The target is an AB hydrolase-1 domain-containing protein from a Saprospiraceae bacterium: MILKYMGIHGPKVPDVVKGAVAVSVPCDLASSSLALDQWYNYMYTRRFRKSLRKKFEHKSVQFPGLIDMEQYDEVKTWEEFDNTFTTKVTGFKNAGEYYQQGSANNFIAGNSRPTLIINALNDPFLQEKSYPIDLCKDLPHVYLEMPKYGGHVGFWFPWFEQSYIEKRSIDFLQHMA

The starting design is a 63-residue minibinder: HSEIVKRDGFYYKVIPFESKGKKYRAYFLQPPDPDDPDQSLLQMLFIFLHGYFVFAEPEEEEN

The binder's fourth strand pairs with the target's strand from Lys18 to Val23, while its second and third strands cover the target helix bearing Glu166, Ile170 and Leu173. The binder's helix lies against the target's Phe48, Leu52, Trp78 and Phe155. All structures and binding effects here are computational predictions, with no experimental measurements behind them. Each variant is compared with the template, the best design up to that point.

## Variant 1: position 42

With valine in place of Leu42, the binder is predicted to bind about as well as the template, which stays. Neither side chain at this helix position holds a steady target contact. The binder's nearby Leu41 and Met44 lose some packing, at no evident cost.

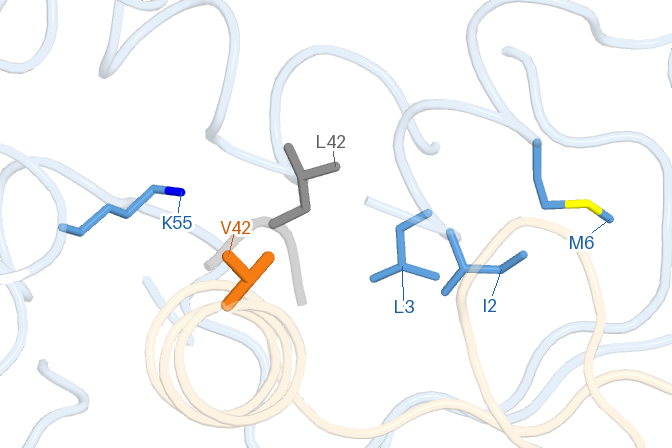
Valine in place of Leu42 near target Ile2, Leu3, Met6 and Lys55, with the old side chain gray, the new one orange and target residues blue. Dashes in these pictures mark polar contacts in a single prediction; the text counts only contacts that most of the models share.

## Variant 2: positions 13 and 46

Valine in place of Lys13 and histidine in place of Phe46 leave predicted binding essentially unchanged, and neither is kept. Valine gives up the second strand's salt bridge to target Glu166, which suggests that this pairing is dispensable. Helix position 46 has no steady partner before or after.

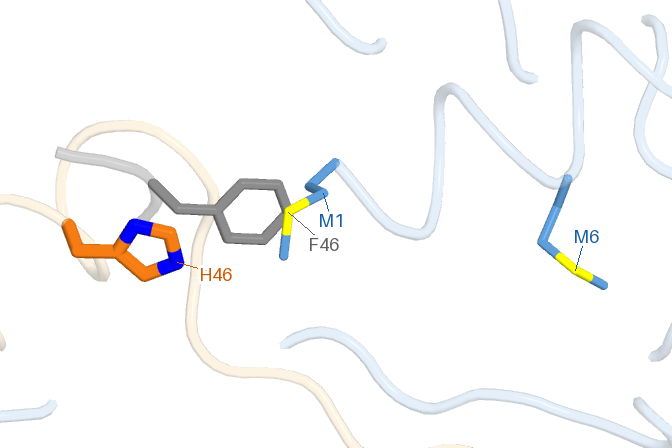
Histidine in place of Phe46, with target Met1 and Met6.

## Variant 3: positions 26, 55 and 58

A variant with leucine in place of Ala26, asparagine in place of Phe55 and tryptophan in place of Pro58 is predicted to bind worse and is dropped. Leucine packs against target Leu173, asparagine trades target Val17 for Ile2, and tryptophan leaves target Val16 to lie across Lys18, Gly19 and Leu173.

The binder shifts, breaking the backbone hydrogen bond from its Tyr52 to target Val23 and drawing its Phe28 off target Ser169 and Ile170. Added bulk may disturb the strand pairing, though no single substitution can be blamed.

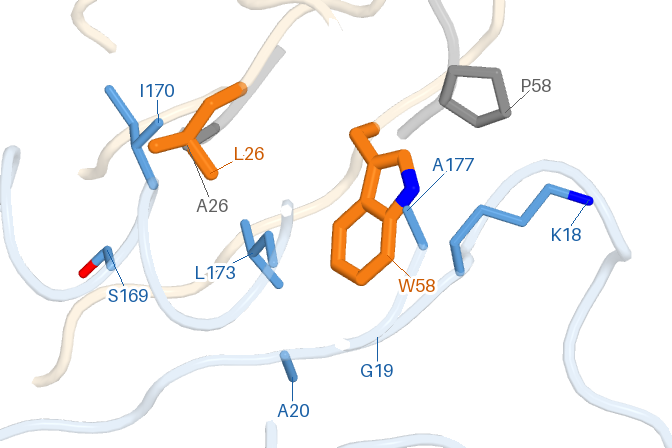
Tryptophan in place of Pro58 and leucine in place of Ala26 near target Lys18, Gly19 and Leu173, with the old binder laid onto the new pose.

## Variant 4: positions 42, 52 and 55

Predicted binding holds level with glutamate in place of Leu42, phenylalanine in place of Tyr52 and tyrosine in place of Phe55, so the template stands. Glutamate forms a salt bridge with target Lys59. Lacking a hydroxyl, the binder's Phe52 loses the hydrogen bond to target Gln162 but keeps its backbone pairing with Val23. The new tyrosine leaves target Val17 and only grazes Gly19 and Ala20. Gains and losses may cancel.

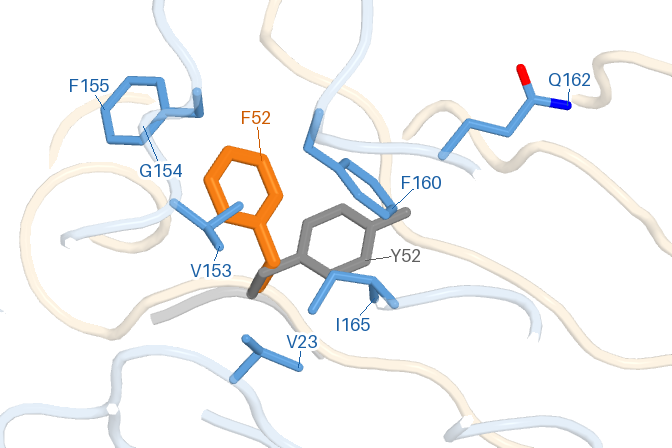
Phenylalanine in place of Tyr52, with target Val23, Val153, Phe155 and Gln162.

## Variant 5: positions 20 and 26

Phenylalanine in place of Lys20, together with isoleucine in place of Ala26, makes no appreciable difference to predicted binding and is not retained. The phenylalanine, in a loop, merely brushes target Gln174. Isoleucine packs against target Leu173, which alanine hardly reached, but the binder's second strand loses some contact with the same helix.

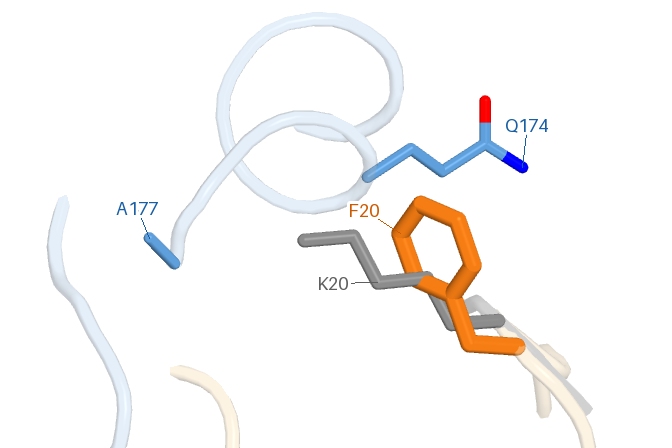
Phenylalanine in place of Lys20, beside target Gln174 and Ala177.

## Variant 6: positions 17, 55 and 57

With isoleucine in place of Phe17, leucine in place of Phe55 and aspartate in place of Glu57, the binder is predicted to bind worse, and the variant is discarded. No reliable placement on the target emerges, so its contacts cannot be read. In the template, Phe17 covers target Ile170, Leu173 and Gln174, while Phe55 and Glu57 rest on target Val17 and Val16. Shrinking these side chains together plausibly leaves the sheet too little support.

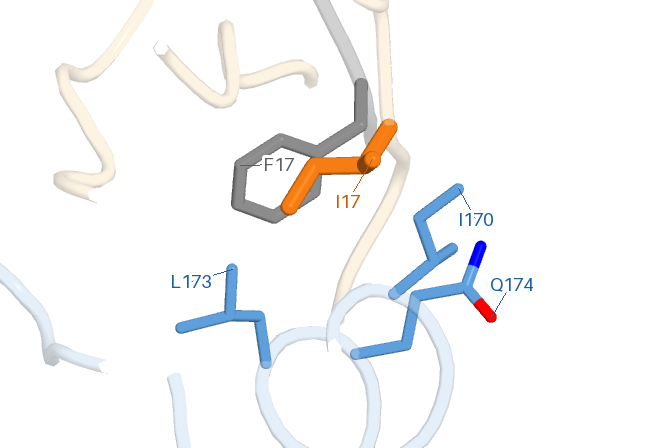
Isoleucine in place of Phe17, with target Ile170, Leu173 and Gln174.

## Variant 7: position 49

Arginine in place of Leu49 is predicted to bind better, and this variant becomes the template. From the binder's helix, leucine packed against target Tyr98. Arginine instead lies along target Trp78, hydrogen-bonds to Ser33 and forms a salt bridge with Asp82. Its long stem and charged tip appear to suit a pocket with aromatic walls and polar groups that leucine cannot satisfy. The binder's Leu41 and Leu42 also gain packing on target Val89.

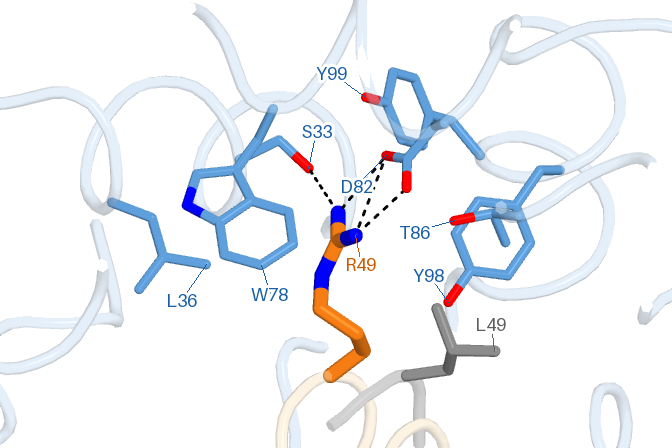
Arginine in place of Leu49, with target Ser33, Trp78, Asp82 and Tyr98.

## Variant 8: positions 10, 28 and 31

Combining glutamate in place of Phe10, histidine in place of Phe28 and methionine in place of Pro31 gives a binder that is predicted to bind worse; none is kept. Position 10 loses its packing on target Tyr5. Histidine, on the third strand, retains target Glu166 but lets go of Ser169 and Ile170. Methionine reaches from its loop to target Gln162. The loss of aromatic packing is a plausible cause, but the effects are not separated.

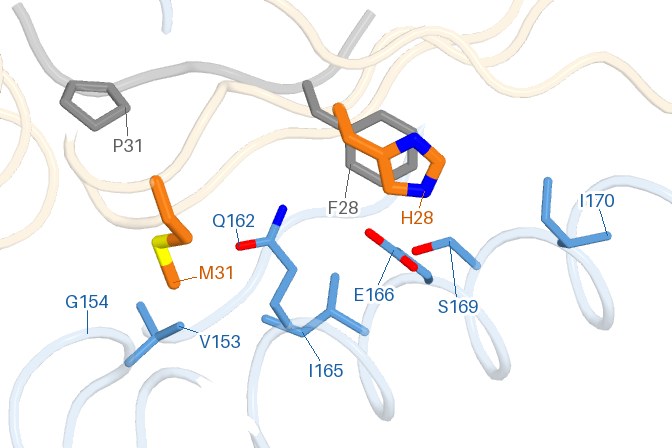
Histidine in place of Phe28 and methionine in place of Pro31, with target Gln162, Glu166, Ser169 and Ile170.

## Variant 9: position 47

Valine in place of Ile47 is neutral for predicted binding, and isoleucine stays. The shorter side chain slips off target Phe155 and only skims His152, suggesting that this helix contact contributes little by itself.

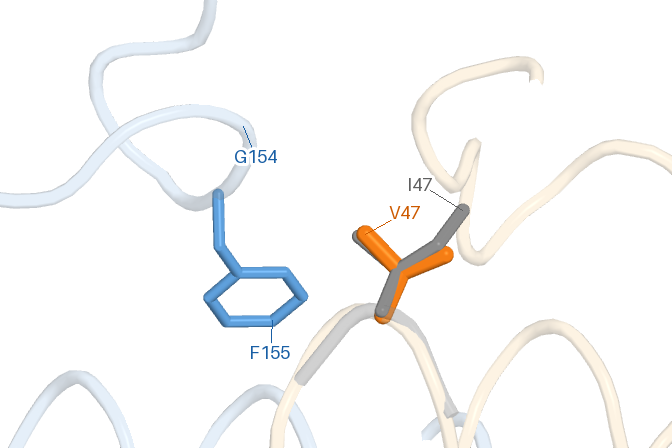
Valine in place of Ile47, near target Gly154 and Phe155.

## Variant 10: position 13

With glutamate in place of Lys13, the binder is predicted to bind much as before, and the template is unchanged. The salt bridge to target Glu166 gives way to neighbouring negative charges and a hydrogen bond to target Gln162. As with valine here, the positive charge seems optional.

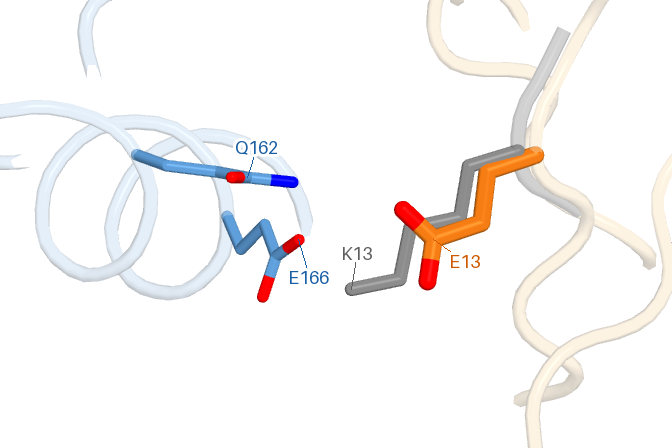
Glutamate in place of Lys13, with target Gln162 and Glu166.

## Variant 11: position 51

The binder with asparagine in place of Gly51 is predicted to bind worse and is set aside. Glycine, linking the helix to the fourth strand, sits lightly against target Val23, Ser24 and Pro26. Asparagine packs on target Val25, while the binder's Phe46 and Ile47 lose target Met6 and Phe155. This turn may need glycine's small size or backbone freedom.

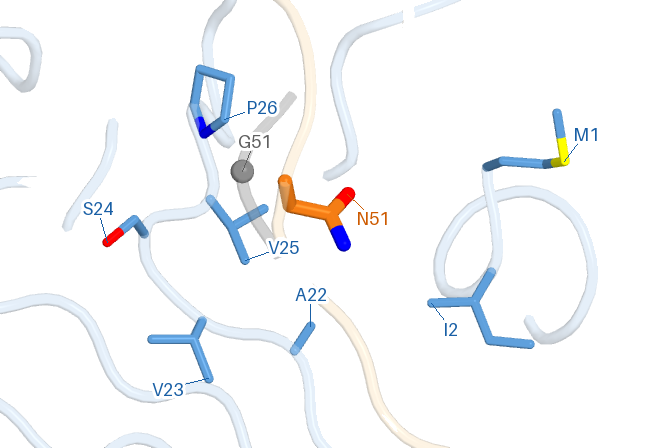
Asparagine in place of Gly51, with target Val23, Ser24, Val25 and Pro26.

## Variant 12: position 57

Aspartate in place of Glu57 leaves predicted binding about the same and is not adopted. The shorter acid exchanges packing on target Val16 and Val17 for glancing contact with Val16 and Lys18. Its tolerance here points toward the phenylalanine substitutions, or the combination, as the trouble in variant 6.

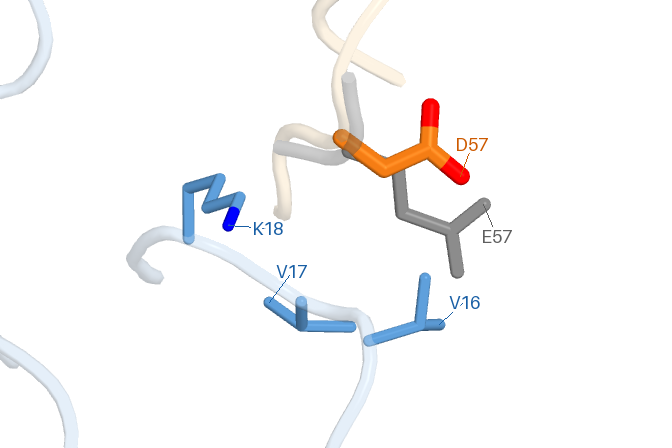
Aspartate in place of Glu57, with target Val16, Val17 and Lys18.

## Variant 13: positions 15 and 41

Leucine in place of Ile15 and isoleucine in place of Leu41 yield no clear change in predicted binding, so neither goes forward. On the second strand, leucine keeps target Glu166 but loses Ile170. On the helix, isoleucine preserves the packing against target Lys55, Phe56 and Val89. Both sites appear to accept either branched shape.

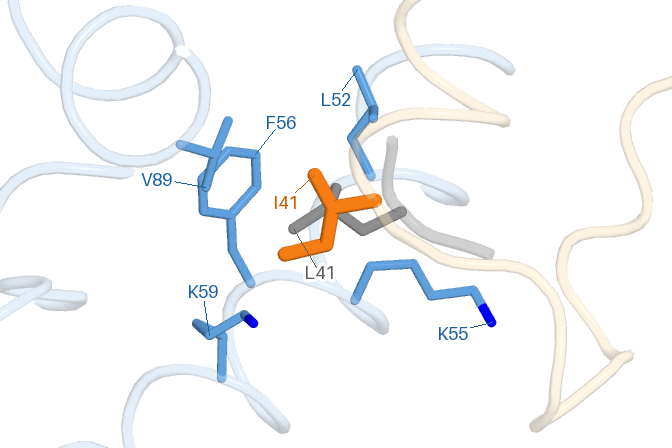
Isoleucine in place of Leu41, with target Lys55, Phe56 and Val89.

## Variant 14: positions 7, 44 and 47

A binder carrying lysine in place of Arg7, glutamine in place of Met44 and phenylalanine in place of Ile47 is predicted to bind on a par with the template, which remains. Position 7 loses a marginal contact with target Tyr5. Glutamine gives up target Phe48 but hydrogen-bonds to Ser51, perhaps in compensation. The new phenylalanine rests on target Gly154 instead of Phe155.

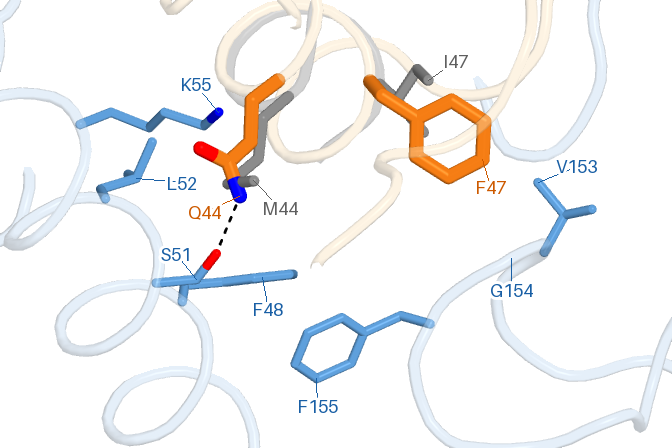
Glutamine in place of Met44 and phenylalanine in place of Ile47, with target Phe48, Ser51, Gly154 and Phe155.

## Variant 15: positions 41 and 49

With tyrosine in place of Leu41 and lysine in place of Arg49, the variant is predicted to bind worse and is dropped. Tyrosine keeps leucine's partners and adds target Leu52. Lysine retains the bonds to target Ser33 and Asp82 but loses the packing on Trp78. Arginine's broad, flat tip may matter beyond its charge, although the bulkier tyrosine could also be responsible.

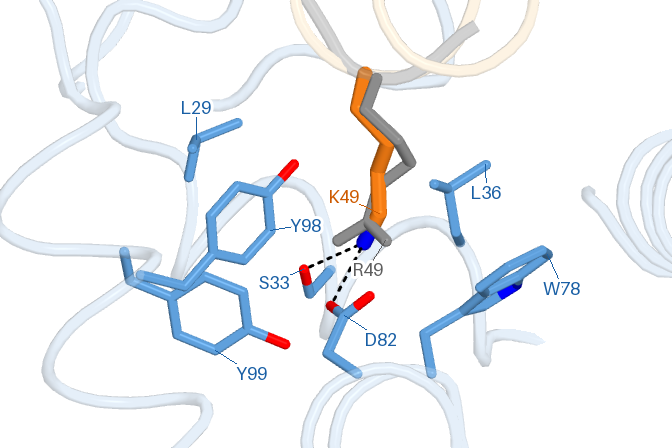
Lysine in place of Arg49, with target Ser33, Trp78 and Asp82.

## Variant 16: positions 13 and 44

Arginine in place of Lys13 and phenylalanine in place of Met44 give a binder that is predicted to bind better, and both enter the template. Arginine holds no steady contact here. Phenylalanine keeps methionine's packing on target Phe48, Ser51, Leu52 and Lys55 and extends it to Phe155. The binder's loop also engages, with backbone hydrogen bonds from Asp33 to target Lys55 and from Pro34 to target Ser51.

Since earlier substitutions at position 13 mattered little, a ring filling this largely hydrophobic groove is the likelier explanation, though it is not tested alone.

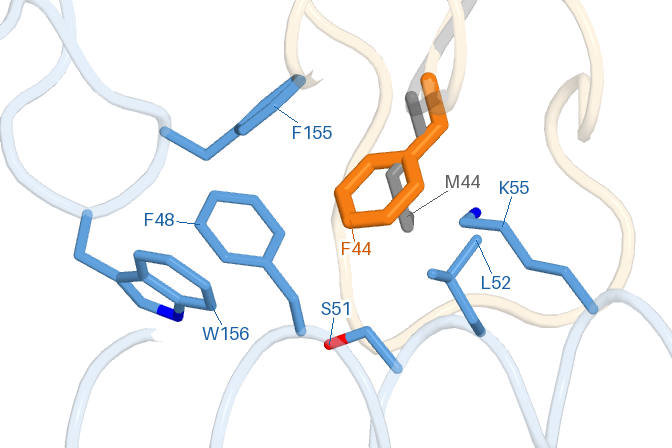
Phenylalanine in place of Met44, with target Phe48, Ser51, Leu52, Lys55 and Phe155.

## Variant 17: positions 42, 50 and 58

The variant with glutamate in place of Leu42, asparagine in place of His50 and glutamate in place of Pro58 is predicted to bind better and becomes the template. The binder's Glu42 exchanges packing on target Val89 for a salt bridge with Lys59. Asparagine, at the helix end, keeps the hydrogen bond to target Tyr98 but loses histidine's packing and its bond to target Gly102. The binder's Glu58 has the backbone NH that proline lacks and pairs with the backbone of target Val16, apparently extending the shared sheet.

Credit cannot be divided, and the same salt bridge appeared in variant 4 without a net gain.

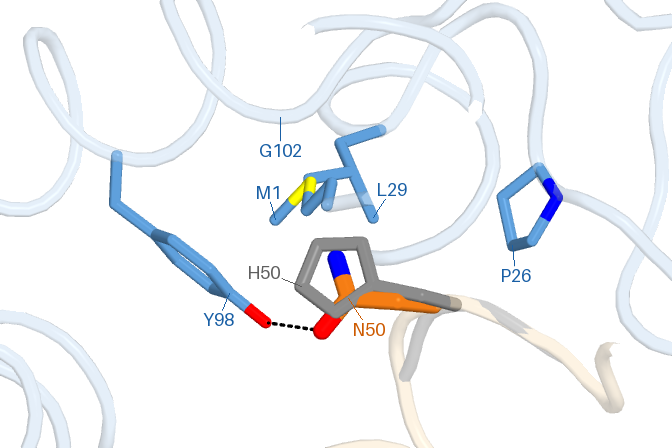
Asparagine in place of His50, with target Pro26, Tyr98 and Gly102.

## The resulting design

Variant 17 is the best design overall: HSEIVKRDGFYYRVIPFESKGKKYRAYFLQPPDPDDPDQSLEQFLFIFRNGYFVFAEEEEEEN

It carries Arg13, Glu42, Phe44, Arg49, Asn50 and Glu58, and is predicted to bind far better than the starting design, with a confidently modelled interface. In this complex its Arg13 does form a salt bridge with target Glu166, its Phe44 also reaches target Trp156, and its Arg49 packs on target Tyr98 rather than Trp78.

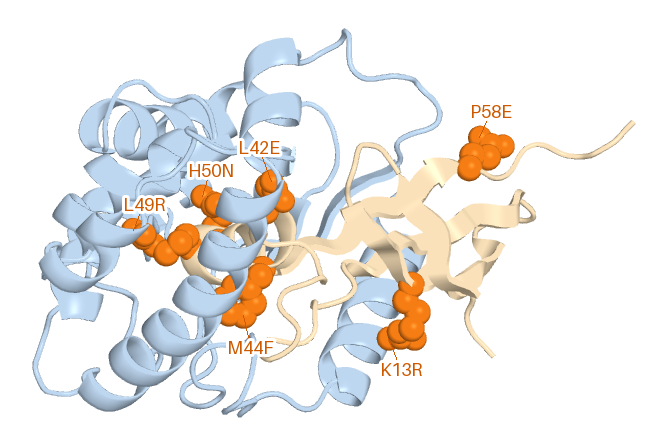
The whole final complex, with the target pale blue, the binder pale orange and side chains that differ from the start as orange spheres.

## What the target wants

The predictions favor a binder strand that pairs with the target's backbone through positions 52, 54, 56 and 58, entered through glycine at 51 and ending without proline. Beside it, they favor keeping the binder's Phe17 and Phe28 over the target helix around Ile170.

On the binder's helix, the clearest preference is arginine at 49, engaging target Ser33 and Asp82. Phenylalanines at 44 and 48 cover the hydrophobic patch around target Phe48 and Leu52, and a branched aliphatic residue suits 41. Glutamate at 42, facing target Lys59, and asparagine at 50, facing target Tyr98, are favored only as part of a combination. Binder positions 13, 47 and 57 are comparatively forgiving.

The predictions argue against asparagine at binder position 51. Less firmly, since these came with other substitutions, they discourage smaller side chains at 17 and 28, tryptophan at 58, and lysine at 49 paired with tyrosine at 41.